# Nanobody mutants against a NIPSNAP family protein

The binder covers a largely helical surface of the target, a NIPSNAP family containing protein from Mycobacteriales, along with nearby strand and loop residues. This surface mixes acidic and basic side chains with tyrosines and aliphatic groups. All structures and binding effects described here come from computation rather than measurement.

Target sequence: MYIELYEYTVNEGMWQEWEAFMARAVPYQESRGMRVLGLYWADHDHTRFVWMRQFDNDDQRDRVYSAVYDSEFWVQNMLPEVRRLAVTGSSRTTRLDPFPETTASKTGNREGAESETV

Starting nanobody (VHH) sequence: EVQLLESGGGEVQPGGSLRLSCAASGFTFSFYAMSWYRQAPGKQREWVSTISRSGITSYAESVKGRFTISRDNAKNTLYLQMSSLRAEDTAVYYCATDFLPSPGTPGDKFIDYWGQGTLVTVKP

Modelled complex:
């Protein structure tokens, strides 16, 4: 399991249309197996859009990406809106790997001994 | 290194036809959706057409029925067949990778590259 953090710059004056677009895009993406964790504006500014998606592994990510982005609906209906609303070349993707579960999971499972969680 | 090289532009009369080509190298061409853009003098770059990696096509309303996008994955080449050309089609035409990532590729660079373009001039 990992998270893909993805960022765009939205064109000046287009942030409300971007919100409306994402309200249509996310249900479609989820219907094709994407797990969307959240949508955000950075720095209290309607310029930099940030969102996160969760994947089990690279094979599952590739299947979800193909199901969404190689679809007739996406290519013909959704992709033109991305091009109109977002700044070309502004995207950035960051892969986020979770901390090891053993570090997080030991705090609540004590049987006569204590360990601290950080 | 990603390289996209457009060719096939030139001068044409109204109602004429041209075929543009884009030779691609430096990436696995068949994994990407590909697009044509154009930029007329004094205007912002506008989207013209997209073809998905499986051949699904989409067109800007202004070119539907007149332009046909196609690809040859064996030759790593994208095409734009233009017909019934009009004066408003005069622009520099660019090919580009799709705005969103293809499978197996990080999403941050897929639309960042296009070549120097090829000029299409439709005489008044």
């Amino acid at each position: 399991m990992y998270i893909e953090l993805y960022e765009y710059t939205v064109n000046e004056g287009m942030w409300q249309e971007w919100e409306a677009f994402m309200a249509r895009a996310v249900p479609y993406q989820e219907s094709r197996g994407m797990r969307v964790l959240g949508l955000y504006w950075a720095d209290h500014d309607h310029t930099r859009f940030v969102w996160m998606r969760q994947f089990d592994n690279d094979d599952q990510r590739d299947r979800v990406y193909s199901a969404v982005y190689d679809s007739e609906f996406w290519v013909q209906n959704m992709l033109p809106e991305v091009r109109r609303l977002a700044v070309t070349g502004s995207s950035r993707t960051t892969r986020l790997d979770p901390f090891p579960e053993t570090t997080a999971s030991k705090t609540g499972n004590r049987e006569g001994a204590e360990s601290e969680t950080v | 290194e990603v390289q996209l090289l457009e060719s096939g532009g030139g001068e044409v009369q109204p109602g004429g036809s041209l075929r543009l080509s884009c030779a691609a190298s430096g990436f696995t061409f068949s994994f990407y959706a590909m697009s044509w853009y154009r930029q007329a003098p004094g205007k912002q770059r506008e989207w013209v057409s997209t073809i998905s990696r499986s051949g699904i096509t989409s067109y800007a309303e202004s070119v539907k029925g007149r332009f046909t996008i196609s690809r040859d994955n064996a030759k790593n080449t994208l095409y734009l067949q233009m017909s019934s050309l009009r004066a408003e089609d005069t622009a520099v035409y660019y090919c580009a990778t799709d705005f969103l990532p293809s499978p197996g590729t990080p999403g941050d660079k897929f639309i960042d590259y296009w070549g120097q373009g090829t000029l299409v001039t439709v005489k008044p």

Numbering is sequential along each chain and follows no antibody scheme. Each mutant is made from, and compared with, the working design, which is the best variant up to that point. The starting design fills that role first, and it cannot be placed on the target with confidence.

## 1. Positions 58 and 100

Methionine in place of Ser58 in CDR2, together with proline in place of Leu100 in CDR3, is computed to be unfavorable. Neither the starting design nor the mutant has a reliable binding mode, so contacts cannot explain the result, and the two effects cannot be separated. Both mutations are dropped.

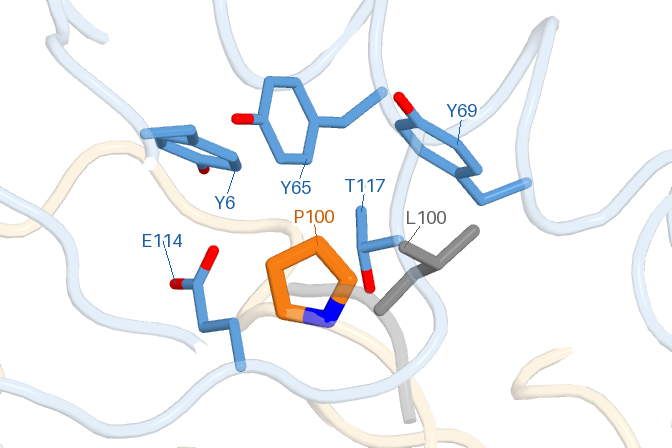
Proline (orange) in place of Leu100 (gray), with the old binder laid onto the new pose and target residues including Tyr6, Tyr65 and Tyr69 in blue. Here and below, any dashes link polar atoms that lie close in one sampled model; only those that persist from model to model count as bonds in the text.

## 2. Position 52

Tryptophan in place of Ser52 in CDR2 is predicted to destabilize the complex. A large indole ring may be hard to fit where a small hydroxyl sat, but the placement of both designs is too uncertain to show this. The working design keeps its serine.

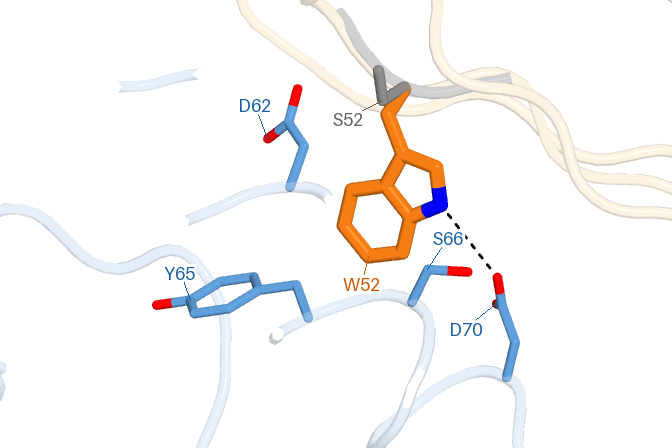
Tryptophan in place of Ser52, with the old binder laid onto the new pose, beside target Asp62, Tyr65, Ser66 and Asp70.

## 3. Position 103

Tyrosine in place of Pro103 in CDR3 is computed to be favorable. The binder now takes up a defined position, with Tyr103 resting against Tyr65 on a target helix. Contact between the aromatic residues may help, as may freeing the loop backbone from proline's ring. This mutant becomes the working design.

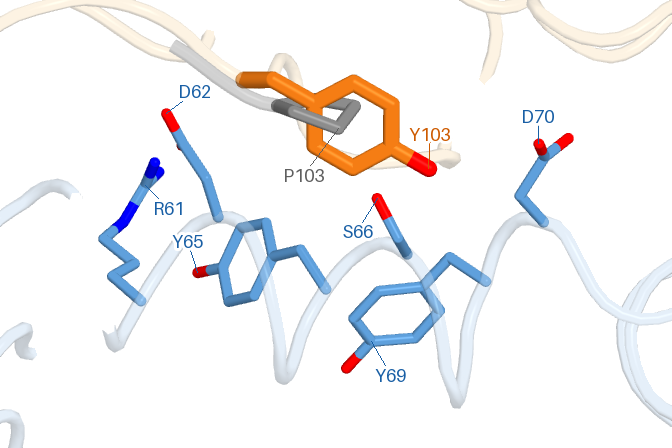
Tyrosine in place of Pro103, with target residues including Arg61, Asp62, Tyr65 and Tyr69.

## 4. Position 56

Lysine in place of Ile56 in CDR2 is predicted to destabilize the complex severely. The isoleucine lies against target Ser71, Glu72 and Val75, whereas the lysine mutant has no dependable placement. Although lysine could in principle pair with target Glu72, the result suggests that a branched, nonpolar side chain suits this patch better. Ile56 stays.

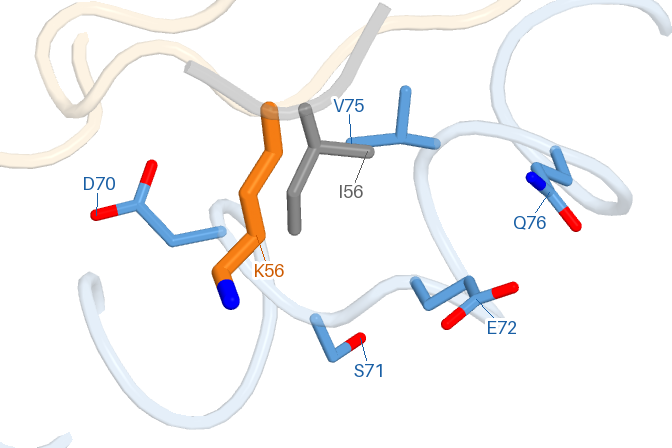
Lysine in place of Ile56, with target Asp70, Ser71, Glu72, Val75 and Gln76.

## 5. Positions 35 and 102

This mutant has lysine in place of Ser35 in CDR1 and arginine in place of Ser102 in CDR3, and it is computed to be strongly unfavorable. In the working design, Ser35 just grazes target Arg83, and Ser102 makes a backbone hydrogen bond to target Arg61. The mutant loses its defined binding mode. Each mutation brings a long, positive side chain near a target arginine, so repulsion or crowding at either site could be responsible. Neither is kept.

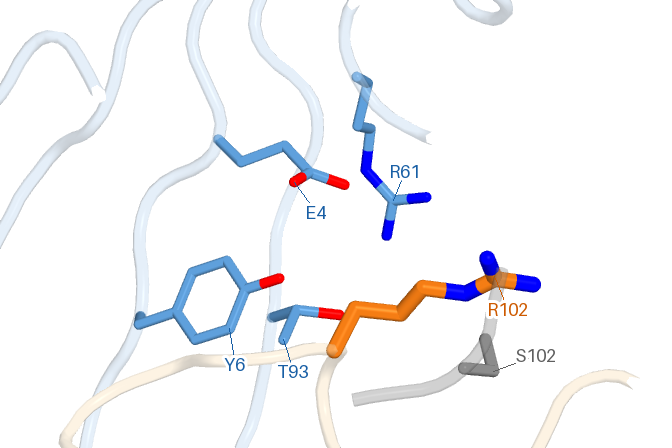
Arginine in place of Ser102, with the mutant laid onto the earlier design's pose, beside target Glu4, Tyr6, Arg61 and Thr93.

## 6. Position 104

Leucine in place of Gly104 in CDR3 is predicted to stabilize the complex. The glycine only brushes target Arg61 and Asp62, and the leucine makes no lasting contact, so direct packing does not explain the gain.

The interface does change elsewhere. Binder Trp47 now meets target Pro80, binder Arg53 meets target Asp70, and binder Ile56 reaches target Gln76. Meanwhile, binder Thr50 loses its hydrogen bond to target Arg83, and binder Phe99 leaves target Ala86 and Val87. Replacing a flexible glycine may restrict CDR3 and alter how the nanobody sits. Leu104 joins the working design.

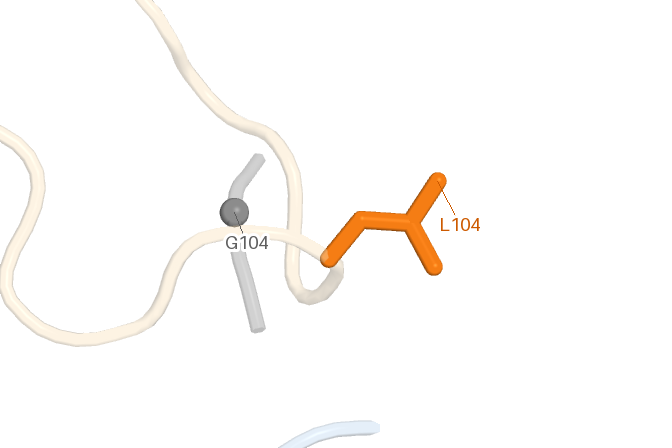
Leucine in place of Gly104, with no target residue close enough to be drawn.

## 7. Position 52

Aspartate in place of Ser52 is computed to be highly unfavorable. This CDR2 serine makes only glancing contact with target Val75, yet the mutant can no longer be placed reliably. A plausible reason is that the site has little tolerance for a carboxylate, with target Asp70 nearby. The working design is unchanged.

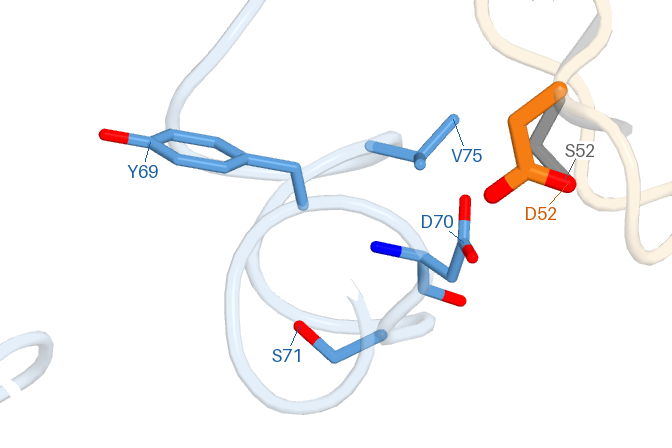
Aspartate in place of Ser52, with the mutant laid onto the earlier design's pose, beside target Tyr69, Asp70, Ser71 and Val75.

## 8. Positions 56 and 107

Glycine in place of Ile56 in CDR2 and glutamine in place of Gly107 in CDR3 are together predicted to destabilize the complex greatly. Before the change, Ile56 nestles against target Glu72, Val75 and Gln76, while Gly107 skims target Glu4 and Thr93. Afterward there is no clear binding mode. Losing the isoleucine side chain is a likely cause, although the glutamine could also disturb CDR3. Both mutations are set aside.

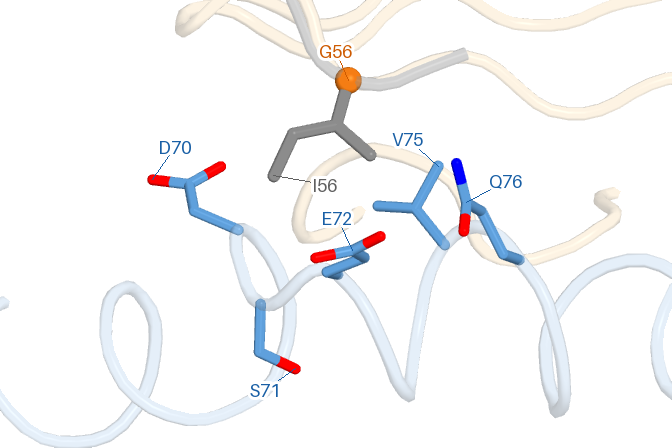
Glycine in place of Ile56, with the mutant laid onto the earlier design's pose, beside target residues including Glu72, Val75 and Gln76.

## 9. Positions 101 and 108

With aspartate in place of Pro101 and glutamate in place of Asp108, both in CDR3, the mutant is computed to be favorable. Pro101 sits against target Tyr65 and Asp108 lightly touches target Thr93, but neither replacement holds a steady contact.

The new interactions appear in CDR2, where binder Ser52 and Ser54 gain hydrogen bonds to target Asp70 as binder Arg53 stops packing against it. Hydroxyls are good partners for a carboxylate, so the benefit may be indirect. Neither mutation can be credited alone, and both are carried forward.

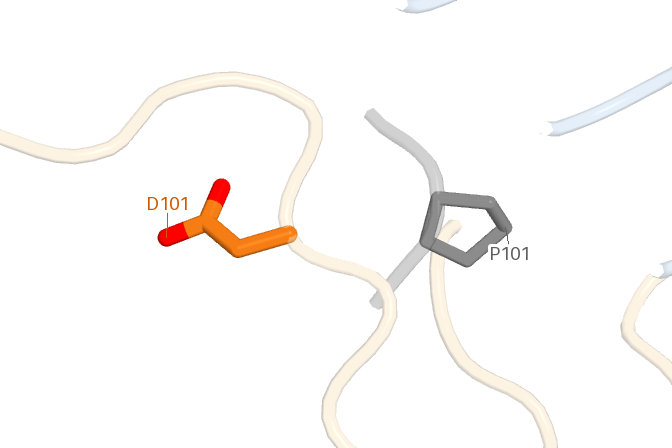
Aspartate in place of Pro101, with the old binder laid onto the new pose and no target residue near enough to be drawn.

## 10. Positions 35 and 56

Combining lysine in place of Ser35 in CDR1 with valine in place of Ile56 in CDR2 is computed to be very unfavorable. Ser35 has no persistent target contact at this stage, while Ile56 spans target Ser71, Glu72, Val75 and Gln76. The mutant's position is uncertain. Valine may be too short for that patch, or lysine, also present in mutant 5, may fit poorly at the base of CDR1. The working design takes neither.

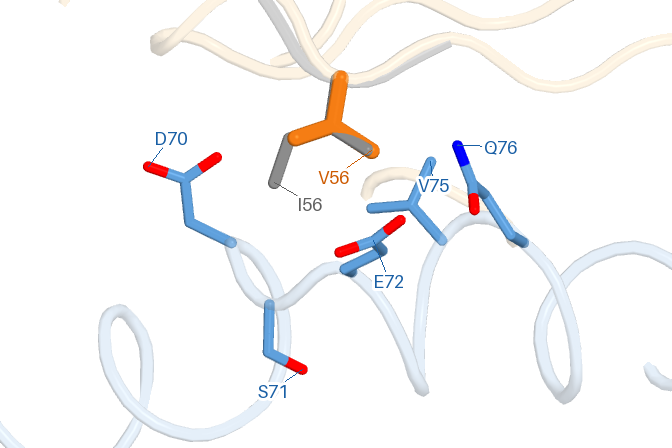
Valine in place of Ile56, with the mutant laid onto the earlier design's pose, beside target Asp70, Ser71, Glu72, Val75 and Gln76.

## 11. Positions 103 and 106

Proline in place of Tyr103 and arginine in place of Pro106, both in CDR3, are predicted to stabilize the complex. By now Tyr103 only grazes target Arg61, and the restored proline fits against target Asp62 and Tyr65. At position 106, proline's contact with target Arg95 gives way to an arginine that lies along target Asp58 and forms a salt bridge with Asp62. Binder Leu100 also gains contact with target Ser91.

A positive charge suits this acidic stretch of helix and may drive the gain, but the arginine is not tested alone. The return of Pro103 suggests that a residue's value depends on the loop around it. Both mutations enter the working design.

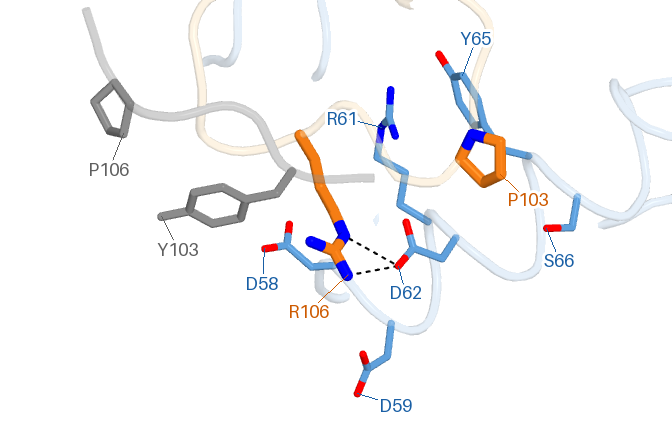
Proline in place of Tyr103 and arginine in place of Pro106, with the old binder laid onto the new pose, beside target residues including Asp58, Arg61, Asp62 and Tyr65.

## 12. Positions 101 and 104

Threonine in place of Asp101, paired with methionine in place of Leu104, is computed to be roughly neutral. CDR3 position 101 trades a hydrogen bond to target Tyr6, which Asp101 makes in the current working design, for packing against target Tyr69. Where Leu104 scarcely reaches target Asp62, methionine rests on it and adds a backbone hydrogen bond. The changes may offset each other, or each may matter little. The working design keeps Asp101 and Leu104.

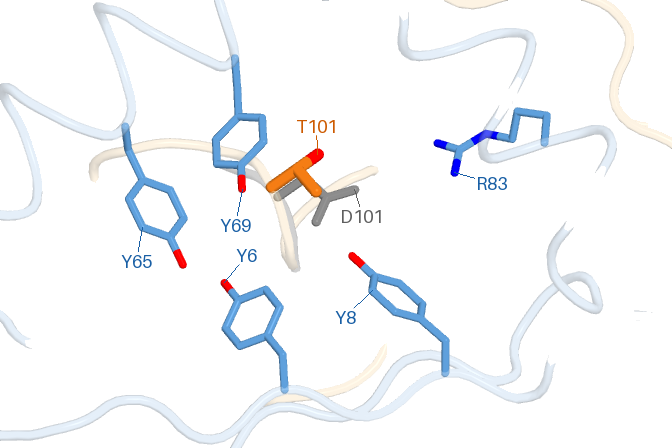
Threonine in place of Asp101, with target Tyr6, Tyr8, Tyr65, Tyr69 and Arg83.

## 13. Position 52

Methionine in place of Ser52 in CDR2 is predicted to destabilize the complex sharply. The serine's hydrogen bond to target Asp70 is lost, methionine leans on target Val75 instead, and the binder shifts. Binder Ile56 and the Thr57 backbone lose their hold on target Gln76, and binder Leu100 leaves target Ser91. Binder Arg106 moves against target Arg61, bringing like charges together.

Taken with the tryptophan and aspartate results, this points to a need for a small, uncharged, polar side chain. Ser52 is retained.

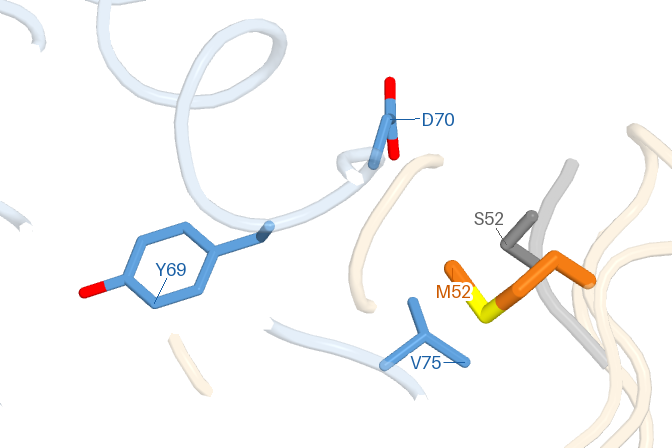
Methionine in place of Ser52, with target Tyr69, Asp70 and Val75.

## 14. Position 56

Glycine in place of Ile56, this time alone, is computed to be strongly unfavorable. It removes the CDR2 side chain that covers target Ser71, Glu72, Val75 and Gln76, and the binder has no settled position. This mutation is thus enough for a large predicted loss without the glutamine of mutant 8, which supports a role for isoleucine as a packing anchor. It is not carried forward.

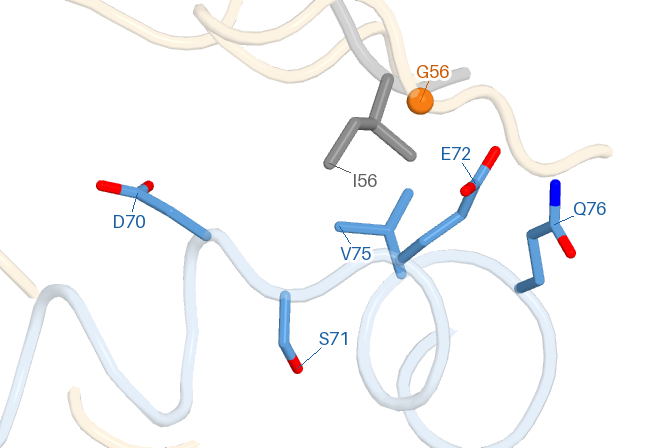
Glycine in place of Ile56, with target Asp70, Ser71, Glu72, Val75 and Gln76.

## 15. Positions 98 and 106

In CDR3, tyrosine in place of Asp98 and glutamate in place of Arg106 are predicted to destabilize the complex severely. In the working design, Asp98 forms a salt bridge with target Arg83, and Arg106 pairs with target Asp62 while resting on Asp58. The mutant cannot be positioned with confidence. It gives up both charge pairings and may set a carboxylate against an acidic helix, though the share of each mutation is unknown. Neither is adopted.

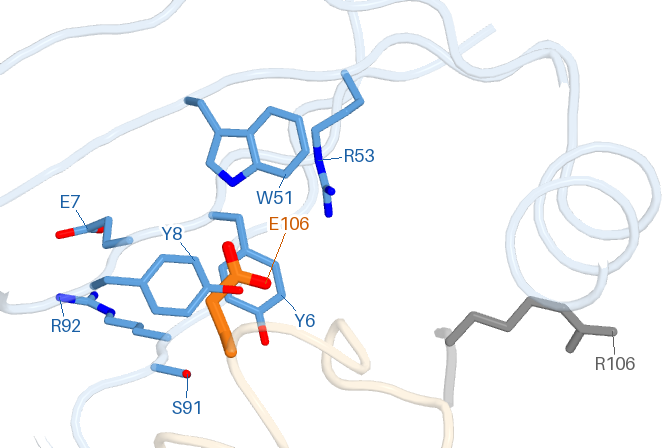
Glutamate in place of Arg106, with the mutant laid onto the earlier design's pose, beside target residues including Tyr6, Glu7, Tyr8, Ser91 and Arg92.

## The best design

Mutant 11 is the best of the series. It is computed to be far more favorable than the starting design, and its interface is predicted with confidence. It carries aspartate in place of Pro101, leucine in place of Gly104, arginine in place of Pro106 and glutamate in place of Asp108, with position 103 back at proline.

Final sequence: EVQLLESGGGEVQPGGSLRLSCAASGFTFSFYAMSWYRQAPGKQREWVSTISRSGITSYAESVKGRFTISRDNAKNTLYLQMSSLRAEDTAVYYCATDFLDSPLTRGEKFIDYWGQGTLVTVKP

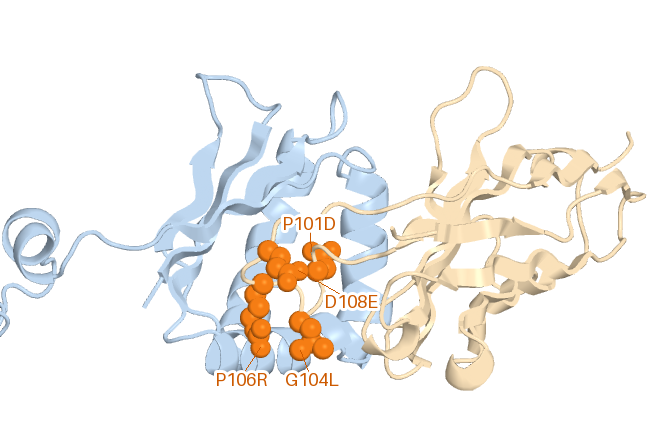
The whole final complex, with the target in pale blue, the binder in pale orange and the side chains that differ from the start as orange spheres.

## What this target wants from a binder

In CDR2, the predictions favor polar partners for target Asp70 next to a nonpolar anchor. Binder Ser52 and Ser54 hydrogen-bond to that aspartate, and binder Arg53 forms a salt bridge with it. Binder Ile56 supplies the branched side chain that covers target Ser71, Glu72, Val75 and Gln76.

In CDR3, they favor complementary charges: binder Asp98 opposite target Arg83, and binder Arg106 opposite target Asp58 and Asp62. Binder Pro103 adds packing against target Asp62 and Tyr65. Positions 101 and 104 appear more tolerant, although leucine is preferred to glycine at 104. The modelled interface also uses the binder's framework, with Tyr37, Trp47 and Trp114 covering target Pro80, Arg83 and Thr88 between them, but no mutant tests these positions.

The predictions argue against a bulky or acidic residue at binder position 52, and against glycine or lysine at 56. On the weaker evidence of paired mutations, they also discourage valine at 56, positive charges at 35 and 102, and giving up the salt bridges at 98 and 106.